Target, an antibiotic biosynthesis monooxygenase from Burkholderiales: MTPGCTIIGNIHGRPEKREALLALLQTFITPTRQEPGCIEYQFHVSAGDPNHFMFYENWDSREVLAQHLAMPYLQPMIEREHELLARPVHIVHFEMLAPLQAVHPTDAPDGTNRADR

Starting minibinder, 94 residues: SELSEEEFRGLMRRVLEIFGRVLLSGDDRGAQKRGSSAAKRRLSIIRAILYVFLSEEELDELSEELEAAKSAKEAKRILERAVRRAERRYRERQ

The predicted pose of the binder on its target:
Amino acid sequence: MTPGCTIIGNIHGRPEKREALLALLQTFITPTRQEPGCIEYQFHVSAGDPNHFMFYENWDSREVLAQHLAMPYLQPMIEREHELLARPVHIVHFEMLAPLQAVHPTDAPDGTNRADR
Amino acid sequence: SELSEEEFRGLMRRVLEIFGRVLLSGDDRGAQKRGSSAAKRRLSIIRAILYVFLSEEELDELSEELEAAKSAKEAKRILERAVRRAERRYRERQ
Repeated sequence: MTPGCTIIGNIHGRPEKREALLALLQTFITPTRQEPGCIEYQFHVSAGDPNHFMFYENWDSREVLAQHLAMPYLQPMIEREHELLARPVHIVHFEMLAPLQAVHPTDAPDGTNRADR
Repeated sequence: SELSEEEFRGLMRRVLEIFGRVLLSGDDRGAQKRGSSAAKRRLSIIRAILYVFLSEEELDELSEELEAAKSAKEAKRILERAVRRAERRYRERQ
């Protein structure tokens, strides 16, 4: 029984490229949420820096996360990193010490893979 | 959540594609002049994939070797060695 894992994906965009970066990053949301083992995938912007974006991600395992990071649809971000980003992508890893709690007590506890919101 | 051998090989192939494709690009030479190697720009993602198999010490060593590499050929060799280490760790878990 392996607990899930969390990452914080930090993305610092060049100010003059904000619109292009945002458009690209938004393309990742739906396909990522549909991947097997994606528990949660939420896209944020920093309250203090409009060019600092963050993905909050919960995955069933590190193996599932690795398969996500290898997906071909992420390749445009890798290829355009120099064009769009002021700093390299920075991923911070956390181990999930407690499982996600069920949202409603009478619901089935299979919400761990539900990525639609 | 154990990877099959096919899944493992697919991940390692993808790691090599990500690194090799970007490092051989002509645009990467301009990034090196601005005080950051192309290897630094890709390391967070490659490390996150390899973190499944390698220790933080092994990943730090990989990062240092890639930062010191003086050619795409040397960088590719360094990454291929890391992939062979990941393969050993994968097999040890079987």

The site ran across a helical surface of the target, from R62 to H82, and onto a loop and strand spanning P88 to H93. The binder's first helix laid L11, R14 and I18 against the target's helices, while its second reached both helices and strand. All structures and binding outcomes here came from computational models of the complex, with nothing measured.

Round 1 made A48S in the binder's second helix, and the design was predicted to bind more tightly. Alanine had only grazed target L69, I91 and H93, whereas serine rested against I91 and hydrogen-bonded to H93. A small hydroxyl probably suited this spot because it could reach the histidine with little added bulk. A48S entered the parent sequence, the best design so far and the base for further edits.

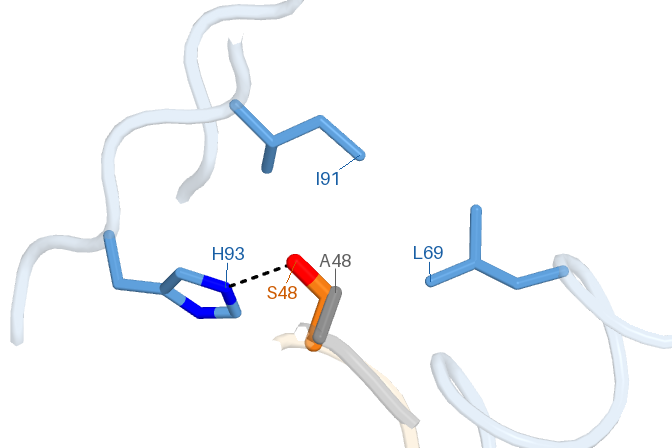
A48S beside target L69, I91 and H93, with the old side chain gray, the new one orange and target residues blue. These views use one predicted model apiece and draw its polar contacts as dashes; some don't hold up in repeat predictions, and the text doesn't count them.

Round 2 tried L3Y/R41E, and the predicted effect was negative. Binder Y3 kept leucine's contacts with target E63 and Q67 and added a hydrogen bond to the E63 backbone. Binder E41 still touched target P88, but neighboring R42 came away from target I78. An acid near target E81 may have been unfavorable, though the pairing obscured each edit's share.

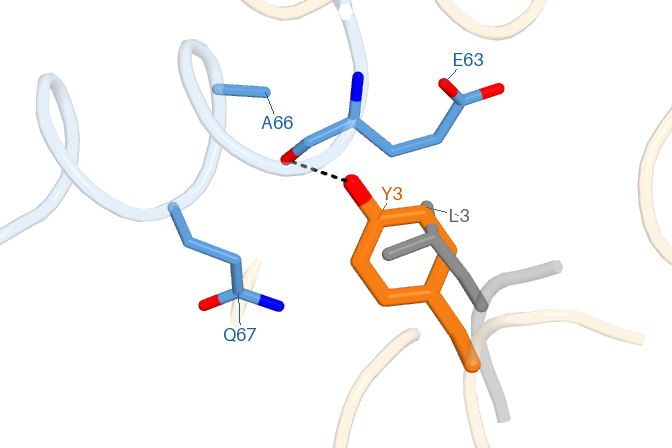
L3Y with target E63, A66 and Q67.

In round 3, V52A was expected to help. The smaller side chain, on the second helix, still met target R62 and E63, and the backbone of binder E2 gained a hydrogen bond to E63. Trimming the branched valine may have let the binder settle more comfortably against this target helix. The parent sequence became A48S/V52A.

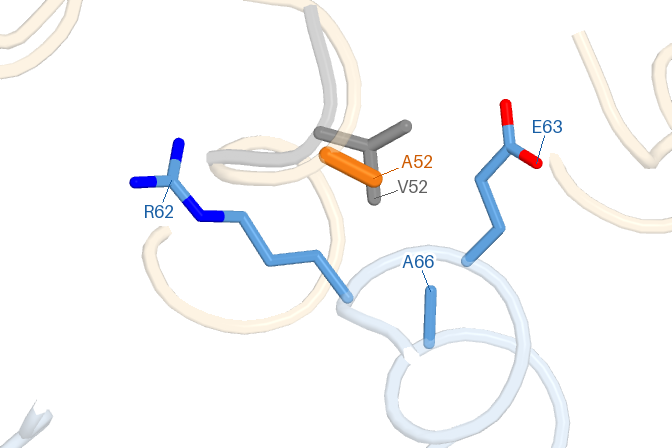
V52A with target R62, E63 and A66.

Round 4 combined E2M/A52Y, giving a design predicted to bind far more weakly. Binder M2 lost the backbone hydrogen bond to target E63, and Y52 touched target R62 but no longer E63. Removing the like-charge pairing of binder E2 with target E63 did not rescue the design. Crowding by tyrosine was a plausible cause, although neither edit was isolated.

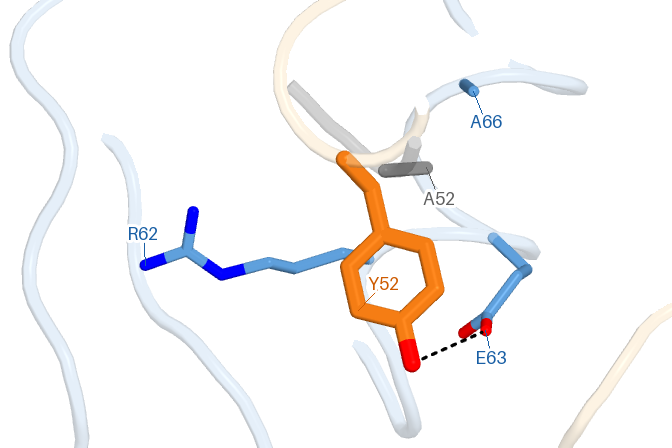
A52Y with target R62, E63 and A66.

For R21V/R41F in round 5, predicted binding was about unchanged, and the parent sequence stayed. The binder gave up two salt bridges, from R21 to target E79 and from R41 to target E81. In exchange, F41 spread over target M77, I78, E81 and V89, so new nonpolar contact may have offset the lost charge pairs.

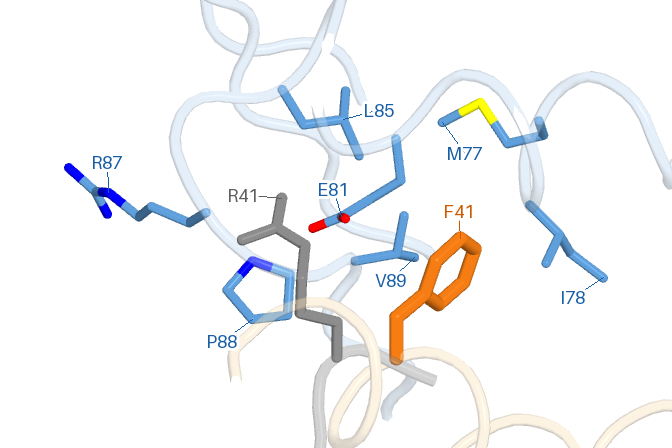
R41F with target residues including M77, I78, E81 and V89.

Round 6 introduced R21Y/F53K, which was expected to hurt. Binder Y21 replaced the salt bridge with hydrogen bonds to target Q75 and E79, and binder K53 paired with target E63. However, binder R42 lost its hold on target I78, and binder E2 its bond to E63. The new polar contacts apparently did not repay those losses.

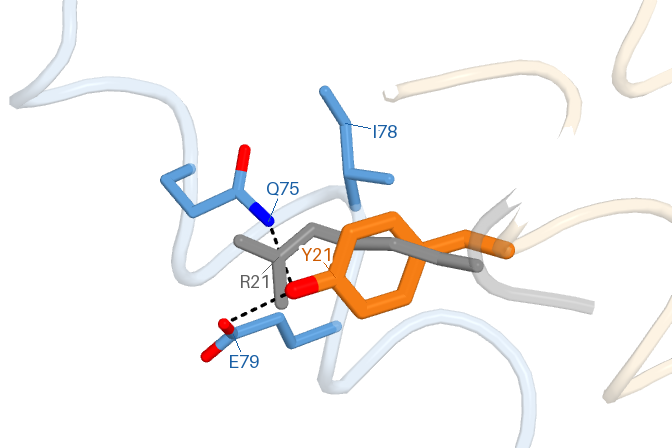
R21Y with target Q75, I78 and E79, the old binder laid onto the new pose.

With S1G/R41K, round 7 yielded weaker predicted binding. Glycine dropped the hydrogen bond from the binder's first residue to target E63. Lysine stayed against target P88 but lacked arginine's salt bridge to E81. Keeping a positive charge thus did not preserve the modelled interaction, although either edit could have caused the decline.

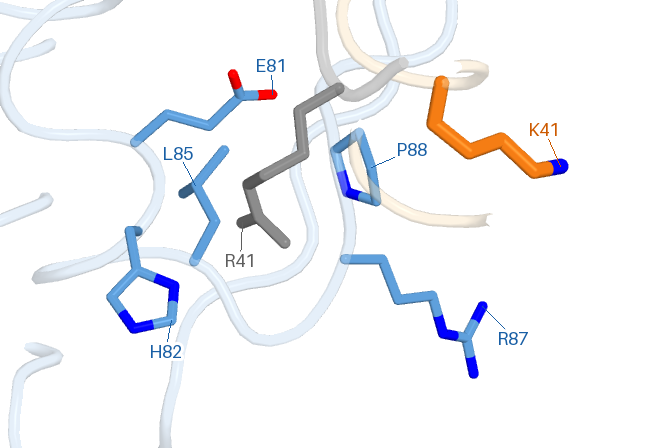
R41K with target residues including E81, H82 and P88.

Round 8 tested I18M/R41V, and the predicted effect was negative. Binder M18 reached target A70 and Q75 as well as I78, while V41 touched target E81 with no charge to offer it. Hydrogen bonds from binder R14 to target Q75 and from binder R42 to the target I78 backbone also disappeared. Wider packing seemingly failed to cover these polar losses.

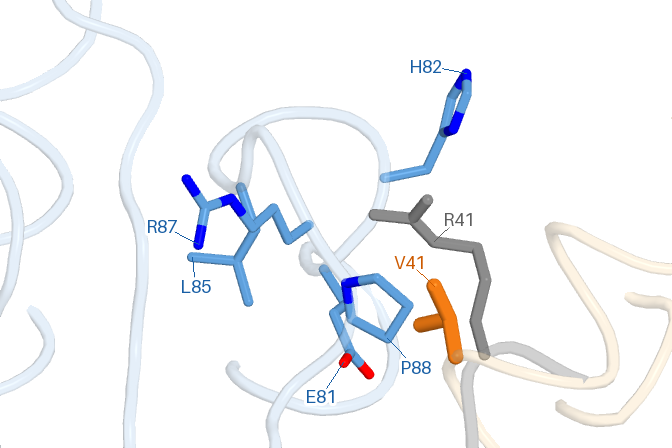
R41V with target residues including E81, H82 and P88.

In round 9, S44K was expected to hurt greatly. Serine on the second helix had hydrogen-bonded to the backbone of target I91, whereas lysine lay against target P88. Binder I45 and S48 also lost their respective contacts with target V89 and I91. The long side chain probably disrupted a close fit along the strand.

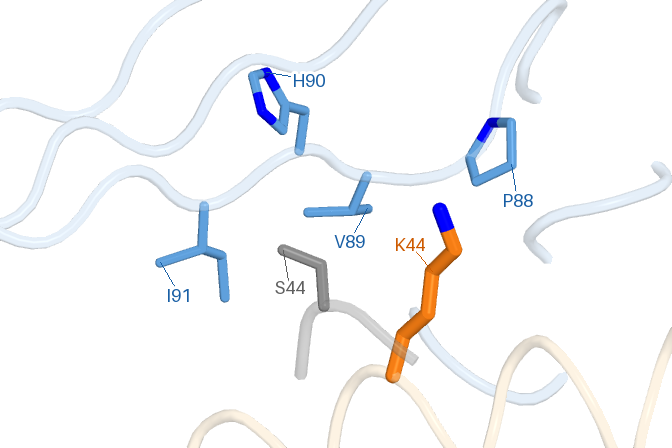
S44K with target P88, V89, H90 and I91.

Round 10 made A52K, and the variant was predicted to bind far more weakly. Its placement on the target was too uncertain for new contacts to be read. Alanine had sat against target R62 and E63, and limited room there would fit the results with valine, tyrosine and lysine alike.

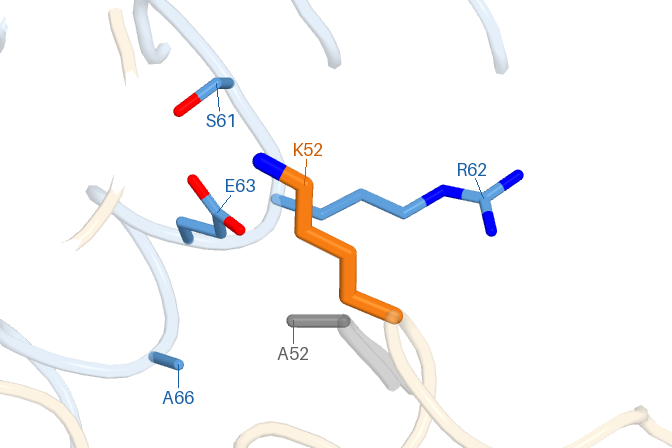
A52K with target S61, R62, E63 and A66, the variant laid onto the earlier design's pose.

Round 11 took L3Y alone, with a negative predicted effect. In the binder's opening loop, leucine had touched target E63 and Q67, but tyrosine kept only E63. Hydrogen bonds from binder E2, R14 and Y51 to the target were lost too. The larger ring seemed a poorer fit, consistent with round 2.

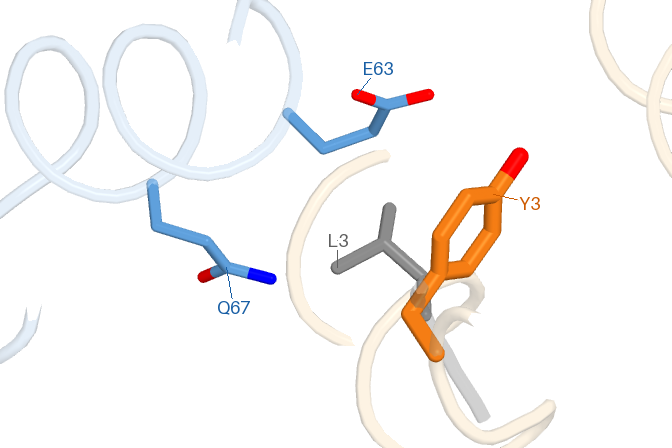
L3Y with target E63 and Q67.

In round 12, L23D/Y51F was predicted to bind more tightly. Binder F51 kept the ring's contacts with target R62 and H93, though the hydrogen bond to R62 was gone. In a binder loop, L23 had made no lasting target contact, and D23 only brushed target H82. These contacts did not explain the gain, and neither edit could be credited alone. Both joined the parent sequence.

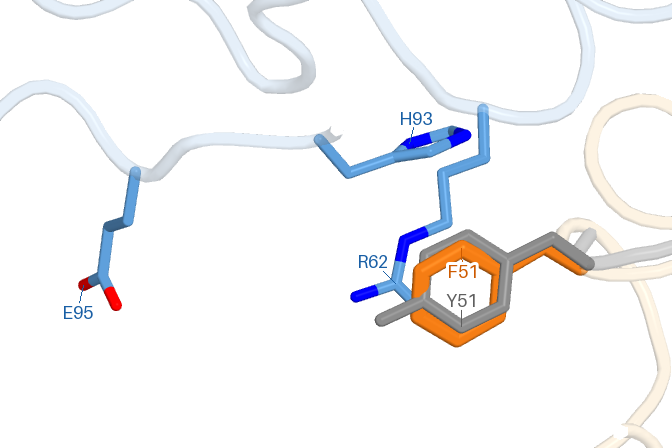
Y51F with target R62, H93 and E95.

Round 13 tried L16R, and the predicted effect was neutral. Neither side chain at this first-helix position engaged the target consistently. Binder L11 picked up a contact with target Q67, but the edit was not kept.

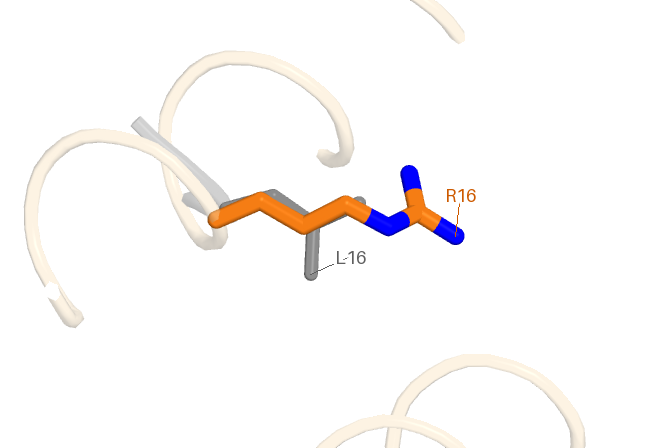
L16R, with no target residue near enough to draw.

E2S, in round 14, was expected to make little difference. Binder S2 retained the backbone hydrogen bond to target E63 and added another hydrogen bond to it. Such a bond may earn little on a terminal loop, where water competes for it. The parent sequence kept E2.

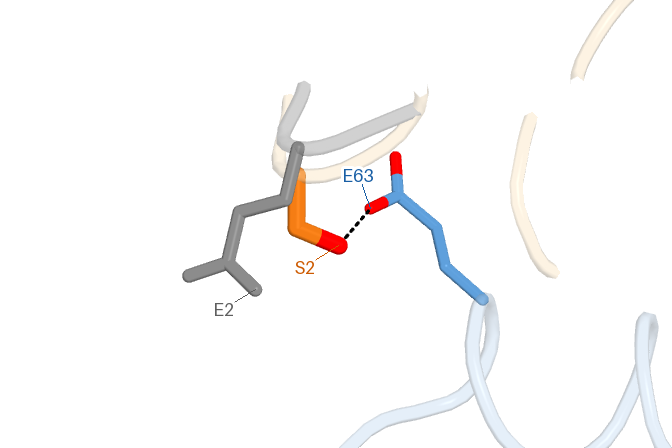
E2S with target E63.

Round 15 made K70G, leaving predicted binding about level. This binder loop position had no stable target contact with either residue, which probably explained its tolerance. The edit was not carried forward.

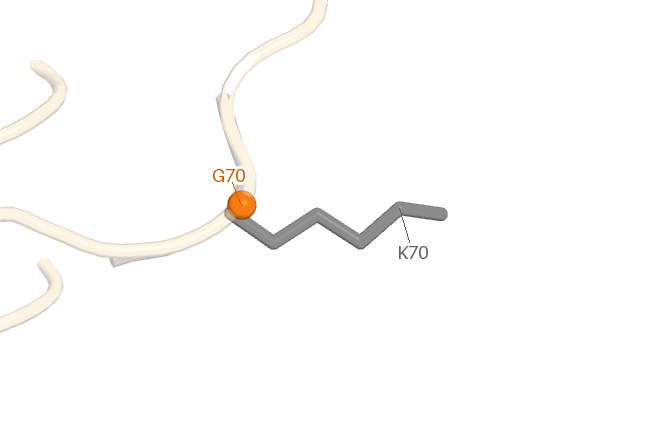
K70G, with no target residue near enough to draw.

For I45V in round 16, the predicted effect was negligible. Both side chains on the second helix rested against target V89, suggesting that isoleucine's extra carbon added little. The parent sequence retained I45.

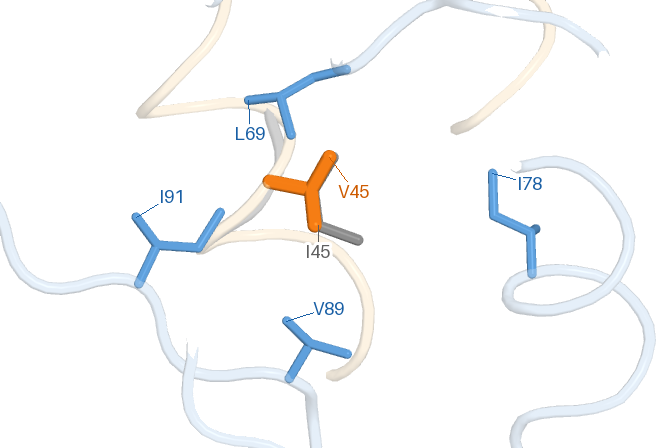
I45V with target L69, I78, V89 and I91.

The best design overall, L23D/A48S/Y51F/V52A, had a confidently modelled interface and was predicted to bind far more tightly than the start: SELSEEEFRGLMRRVLEIFGRVDLSGDDRGAQKRGSSAAKRRLSIIRSILFAFLSEEELDELSEELEAAKSAKEAKRILERAVRRAERRYRERQ

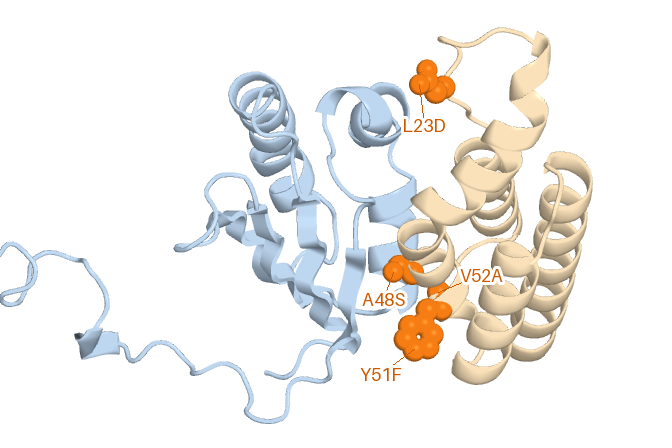
The final complex, with the target pale blue, the binder pale orange and side chains that differ from the start as orange spheres.

Along the target's strand, the predictions favored small hydrogen-bonding side chains, with binder S44 meeting the I91 backbone and binder S48 meeting H93. Near target R62 and E63, they favored alanine at binder position 52 and leucine over tyrosine at 3. Binder position 51 stayed aromatic, with phenylalanine favored in combination with D23, and position 45 accepted isoleucine or valine. Binder L11 and I49, never varied, supplied nonpolar contact around target A66, while binder R14, R21, R41 and R42 engaged target Q75, E79 and E81.

The predictions argued most strongly against bulk at binder position 52 and a long, charged side chain at 44. No design that replaced binder R41 improved, though each carried a second edit, and new contacts often brought no predicted benefit when established ones were lost in exchange.